# Reshaping a nanobody against a putative Clostridia membrane protein

Target, a putative membrane protein from Clostridia (possibly a single domain): MSEVSSIGDILAVIVLEEAKSKVAGGAPIFIVWDREEQEKLALLLSRILKAMAHDLENGVFILTRH

Starting nanobody: QVQLQESGGGLVQAGGSLRLSCAGSGRTSGILSMAWFRQAPGKEREFVSSITLAFNILVYRDSVKGRFTIARDNAANAVYLQMNSLKPEDTAVYYCAASQINDKQLYWGQGTQVTVSS

Backbone model:
């Protein structure tokens, strides 16, 4: 995952509970139960962390430093 | 580890109401989100409702919107599910579940039976 350093550090990962096996690493991991919760939390955390949210379309969102 | 205990299940007539409670005990720090799931005999477990505790993000399965309300209790790591206008199709074992920040382990209660008679 060092290959994502050119777009910024990963600050957090928000993952649906059924996709929790798809994530690993040192960034904070937030497991949520459904898509609506995931989207709302991503928006709130992006504002709090001044980050960009990226939907990976596999049950995972990542937040990167702007 | 956190332990979850459901309460409030029972038998109720169609159109009636029940309130389920889920309390976390033990290691409760860092709980991010709590959810209710349900499973009827012969069916897959299905999502009912969730709340992200620190942000009060509320989510409902479409079939229960307007009838069920999830809310946090006065205790920071406890939630309840107010179920109104109950229908026979709401009959199921209801499970409370929790997730914690940075912990891939999910925590489940043992379930409480809700039976809605016609």
């Amino acid at each position: 995952m060092s290959e994502v350093s050119s777009i910024g550090d990963i600050l957090a990962v928000i993952v649906l509970e059924e996709a929790k096996s798809k994530v690993a690493g040192g960034a904070p991991i937030f497991i949520v139960w459904d898509r609506e919760e995931q989207e709302k939390l991503a928006l709130l955390l992006s504002r709090i962390l001044k980050a960009m949210a990226h939907d990976l379309e596999n049950g995972v969102f990542i937040l990167t430093r702007h | 580890q956190v332990q979850l205990q459901e309460s409030g299940g029972g038998l109720v007539q169609a159109g009636g109401s029940l309130r389920l409670s889920c309390a976390g005990s033990g290691r409760t720090s860092g709980i991010l989100s709590m959810a209710w799931f349900r499973q009827a005999p012969g069916k897959e477990r299905e999502f009912v409702s969730s709340i992200t505790l620190a942000f009060n993000i509320l989510v409902y399965r479409d079939s229960v919107k307007g009838r069920f309300t999830i809310a946090r209790d006065n205790a920071a790591n406890a939630v309840y599910l107010q179920m109104n206008s109950l229908k026979p199709e709401d009959t199921a074992v209801y499970y409370c579940a929790a997730s914690q920040i940075n912990d891939k382990q999910l925590y489940w209660g043992q379930g409480t039976q809700v039976t809605v008679s016609s």

The target site includes a strand (I29 to V32), a loop carrying W33 and D34, and a helical surface running from acidic E36 and E37 to hydrophobic L41, L44, L45 and I48. Both chains are numbered sequentially, without an antibody numbering scheme.

Every structure and binding effect here is computed, not measured. Each design alters the baseline, the best nanobody so far, and all replacements are in the binder.

## 1. V59->Y

V59 in CDR2 rests against target D34, E36 and E37. Does V59->Y raise, lower or preserve binding?

Prediction: Lowers it sharply. No reliable bound arrangement emerges, perhaps because the ring is too bulky for the space valine fills.

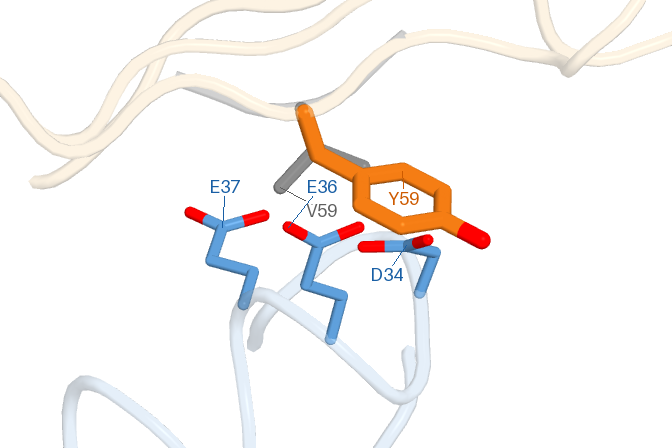
V59->Y laid onto the earlier pose, with the old side chain gray, the new one orange and target D34, E36 and E37 blue. Each close-up shows one of several predicted models, with close polar atoms joined by dashes; the discussion ignores those that don't recur across predictions.

## 2. Q105->D

Q105 in CDR3 has no lasting contact with the target. Does Q105->D undermine what the baseline does well?

Prediction: No, it builds on it, and D105 joins the baseline. Aspartate makes no lasting contact either, so the contacts leave the gain unexplained.

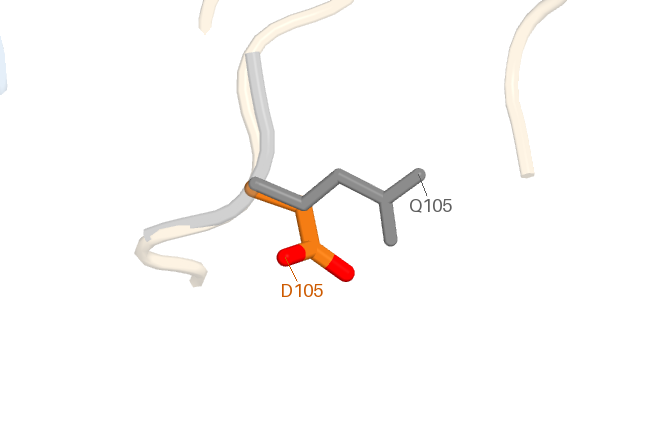
Q105->D, with no target residue near enough to draw.

## 3. A97->I

A97 in CDR3 touches target W33. Is A97->I worth synthesizing for tighter binding?

Prediction: No, it probably binds far worse. The complex becomes uncertain. Several binder side chains already surround that tryptophan, likely leaving little room beyond a methyl group.

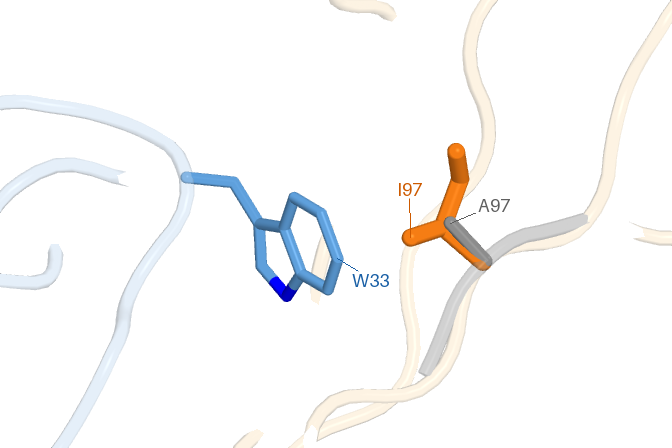
A97->I overlaid on the earlier pose beside target W33.

## 4. S99->T + L106->A

In CDR3, S99 hydrogen-bonds to the backbone of target I31, L106 touches target K20, and both contact target I31 and W33. Does S99->T + L106->A strengthen, weaken or preserve binding?

Prediction: Weakens it greatly, by this estimate. No dependable pose remains. Threonine's extra methyl may disturb the backbone bond, though this pair alone cannot assign blame.

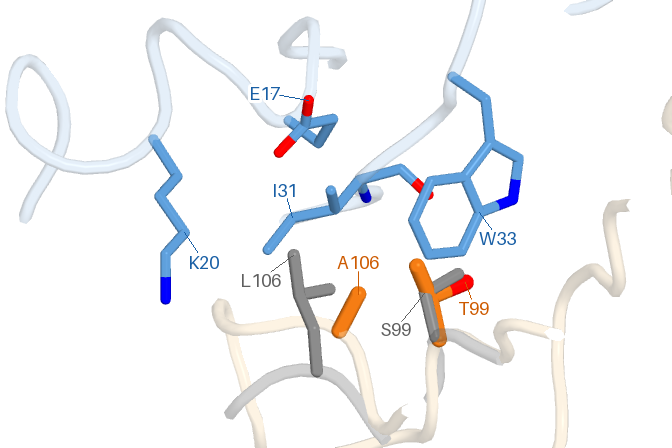
S99->T + L106->A on the earlier pose, with target E17, K20, I31 and W33.

## 5. I57->D + S99->F

I57 in CDR2 lies against target K40 and L41, while S99 meets target I31 and W33. Should I57->D + S99->F be considered a downgrade?

Prediction: Yes, a large one. The nanobody cannot be placed reliably. Aspartate puts charge beside a leucine and phenylalanine removes a hydrogen-bonding hydroxyl; either could be costly.

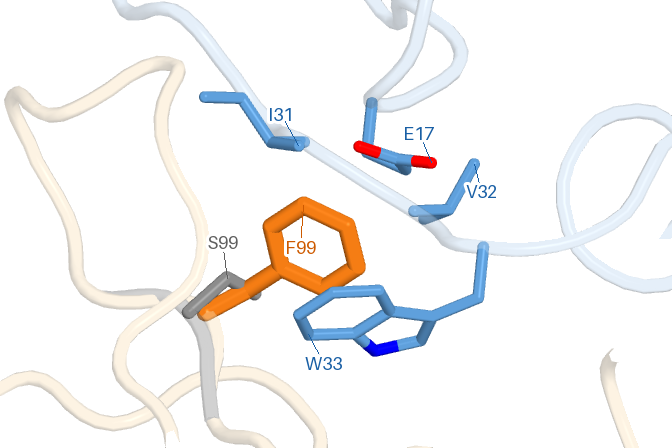
S99->F on the earlier pose, with target E17, I31, V32 and W33.

## 6. T52->K + N102->Y

T52 in CDR2 hydrogen-bonds to target E37, and N102 in CDR3 to the backbone of target I29. Does T52->K + N102->Y raise, lower or preserve binding?

Prediction: Lowers it substantially. No convincing complex forms. Although lysine complements glutamate in charge, these close hydrogen bonds may require short side chains.

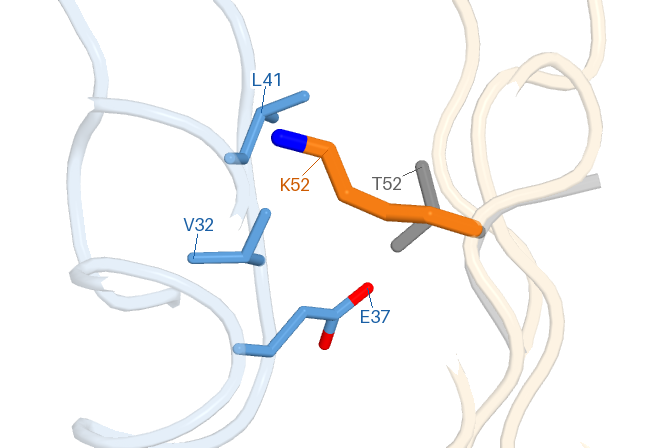
T52->K on the earlier pose, with target V32, E37 and L41.

## 7. L32->E

L32 in CDR1 leans on target F30. Does L32->E undermine the baseline's strengths?

Prediction: Yes, severely. The binding geometry is unresolved, plausibly because a carboxylate is costly to bury against an aromatic, nonpolar surface.

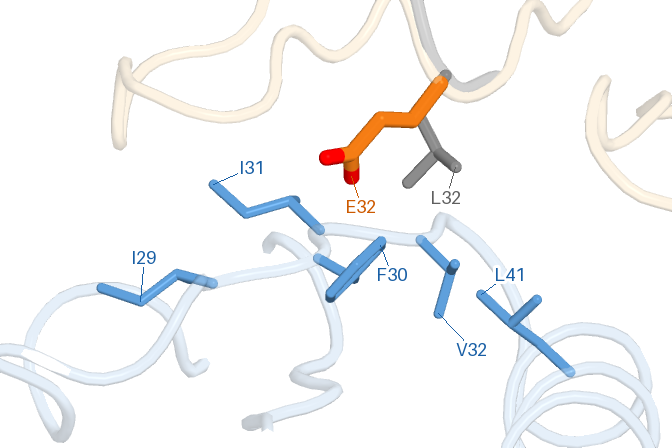
L32->E on the earlier pose, with target I29, F30, I31, V32 and L41.

## 8. L106->S

L106 sits against target K20, I31 and W33. If the goal is tighter binding, is L106->S worth making?

Prediction: Yes, likely worth it, and S106 enters the baseline alongside D105. Serine hydrogen-bonds to target E17 and K20, while binder K104 gains packing against target K20 and V23. A small hydroxyl group seems to suit this charged patch better than leucine.

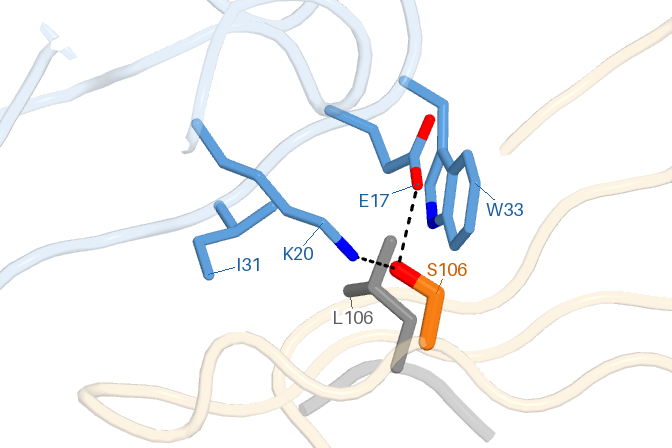
L106->S with target E17, K20, I31 and W33.

## 9. S33->N

Binder S33 in CDR1 hydrogen-bonds to target W33 and E37. What is the best estimate for S33->N: stronger, weaker or unchanged binding?

Prediction: Much weaker. Asparagine bonds to both and to the backbone of target I31, but binder S50 loses its bond to target E37. The larger side chain may disrupt its neighbors more than its own contacts repay.

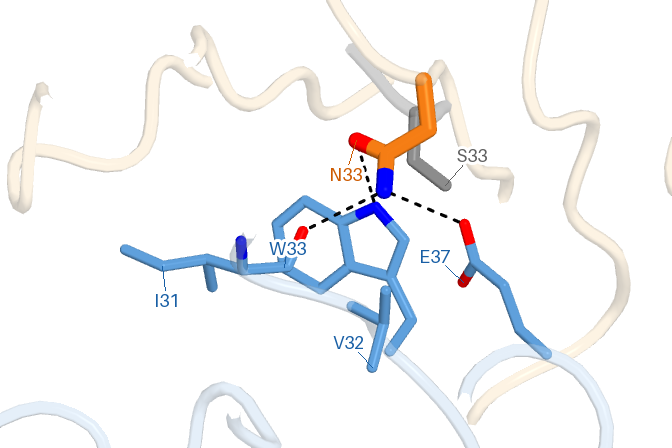
S33->N with target I31, V32, W33 and E37.

## 10. V59->L + S99->R

V59 contacts target D34, E36 and E37, and S99 bonds to the backbone of target I31. Is V59->L + S99->R a downgrade from the baseline?

Prediction: Yes, a steep one. Arginine forms a salt bridge with target E17 but gives up the backbone bond. Leucine loses target D34, and binder S33 releases target E37. These losses apparently outweigh the new charge pair.

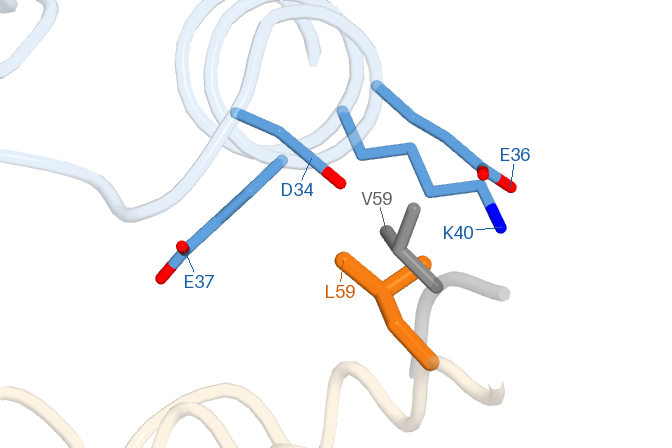
V59->L with target D34, E36, E37 and K40.

## 11. F55->D + S106->T

F55 in CDR2 covers target L41, L44 and L45, while S106 bonds to target E17 and K20. Does binding rise, fall or hold with F55->D + S106->T?

Prediction: It falls a long way. No settled pose appears. Placing charge against the leucine patch is the likelier cause, although neither replacement is tested alone.

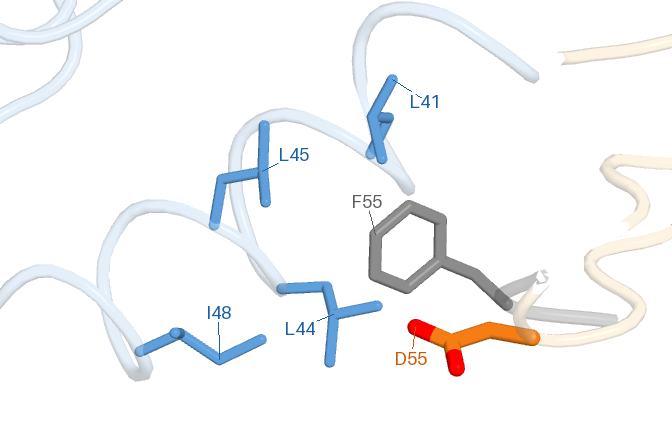
F55->D on the earlier pose, with target L41, L44, L45 and I48.

## 12. S99->T

S99 nestles against target I31 and W33, bonding to the former's backbone. Does S99->T alone undermine the baseline?

Prediction: Yes, badly. One added methyl leaves no trustworthy pose, suggesting that branching near the backbone fits poorly here. This replacement could also account for design 4.

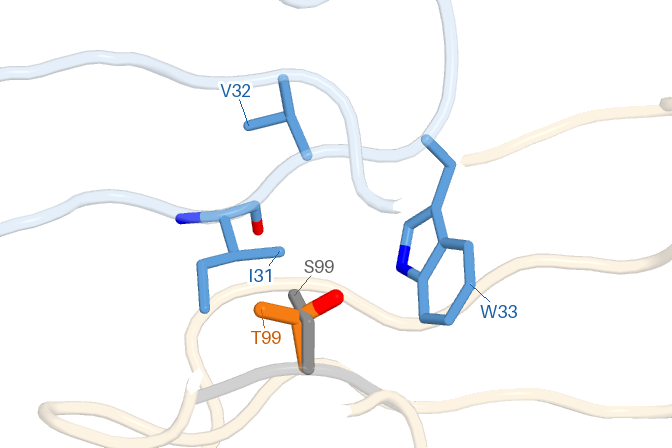
S99->T on the earlier pose, with target I31, V32 and W33.

## 13. L32->V + I51->V

L32 now touches target F30 and I31, while I51 in CDR2 only grazes target E37. Does L32->V + I51->V merit synthesis as a tighter binder?

Prediction: No, it probably binds worse. V32 keeps target F30 but loses I31, and V51 stays peripheral. Shorter reach at binder position 32 may explain the decline.

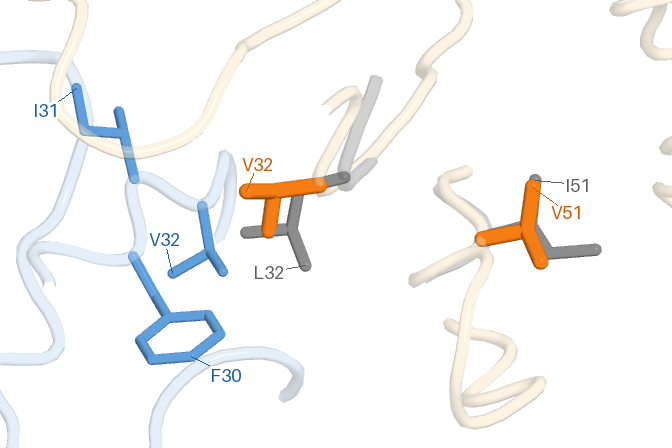
L32->V + I51->V with target F30, I31 and V32.

## 14. F55->M + V59->I

F55 rests on target L41, L44 and L45, and V59 on target D34, E36 and E37. Would F55->M + V59->I strengthen, weaken or preserve binding?

Prediction: Weaken it markedly, by this estimate. Methionine finds no persistent contact, isoleucine retains only target E37, and binder W108 loses target W33. Shape appears to matter even when hydrophobic character is kept.

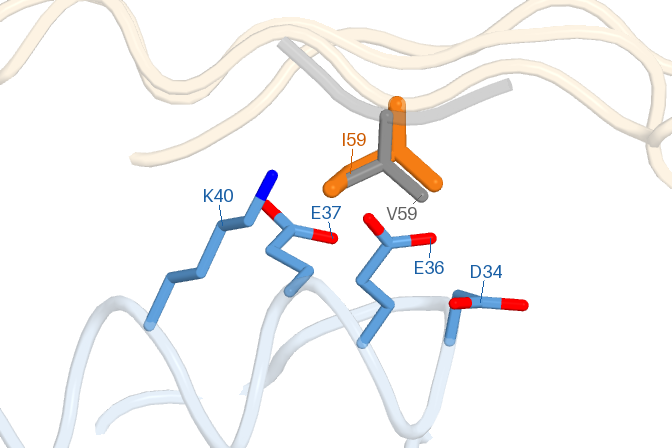
V59->I with target D34, E36, E37 and K40.

## 15. S33->M + D103->W

Binder S33 bonds to target W33 and E37, while D103 in CDR3 just brushes target I31. Does S33->M + D103->W count as a downgrade?

Prediction: Yes, a major one. The nanobody has no well-defined placement. Methionine cannot replace serine's side-chain hydrogen bond, and the bulky tryptophan may also interfere.

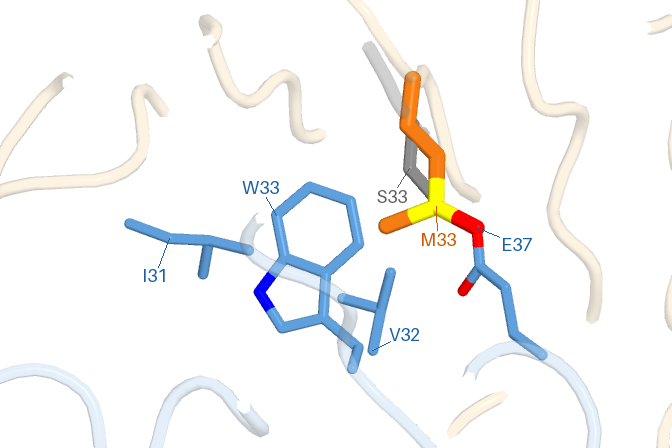
S33->M on the earlier pose, with target I31, V32, W33 and E37.

## 16. Q100->K + K104->L

In CDR3, Q100 skims target I29 and I31, while K104 touches target K20 and V23 and hydrogen-bonds to their backbones. Does Q100->K + K104->L raise, lower or preserve binding?

Prediction: Raises it, and both replacements are kept. K100 hardly reaches target I31, L104 retains only its backbone bond to target K20, and binder S33 regains a side-chain bond to target W33. These contacts do not clearly explain the gain, and neither replacement can be credited alone.

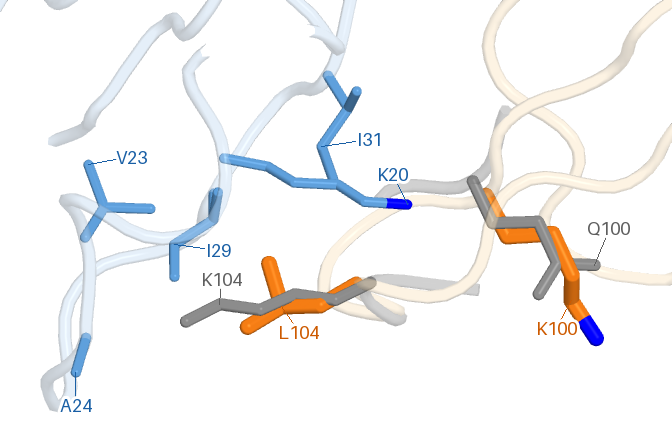
Q100->K + K104->L with target K20, V23, A24, I29 and I31.

## The resulting nanobody

The best design carries Q100->K + K104->L + Q105->D + L106->S, all in CDR3. It is predicted to bind far better than the starting nanobody, with a well-defined modelled interface.

Final sequence: QVQLQESGGGLVQAGGSLRLSCAGSGRTSGILSMAWFRQAPGKEREFVSSITLAFNILVYRDSVKGRFTIARDNAANAVYLQMNSLKPEDTAVYYCAASKINDLDSYWGQGTQVTVSS

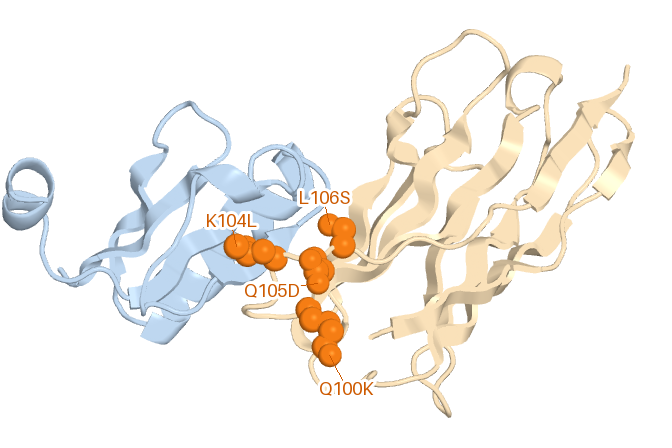
The final complex, with the target pale blue, the binder pale orange and the replaced side chains as orange spheres.

## What does this target want from a binder?

The predictions favor a close fit around target W33, supplied by small A35 and A97 and aromatic F37, F47 and W108 on the binder. They also favor short hydroxyl side chains at binder positions 33, 50 and 52 to hydrogen-bond with target E37.

Along the target strand, the preferred designs keep binder S99 and N102 bonded to the backbone, with hydrophobic L32 and I101 against target F30. Along the helical surface, they keep aromatic F55, aliphatic I57 and compact V59 on the binder.

Predicted gains lie in CDR3: serine at 106 facing target E17 and K20, aspartate at 105, and lysine at 100 paired with leucine at 104. The predictions disfavor enlarging binder positions 33, 59, 97 or 99, even by a methyl at 99, and placing an acid at 32. Acids at 55 and 57 also look best avoided, although that evidence comes only from paired replacements.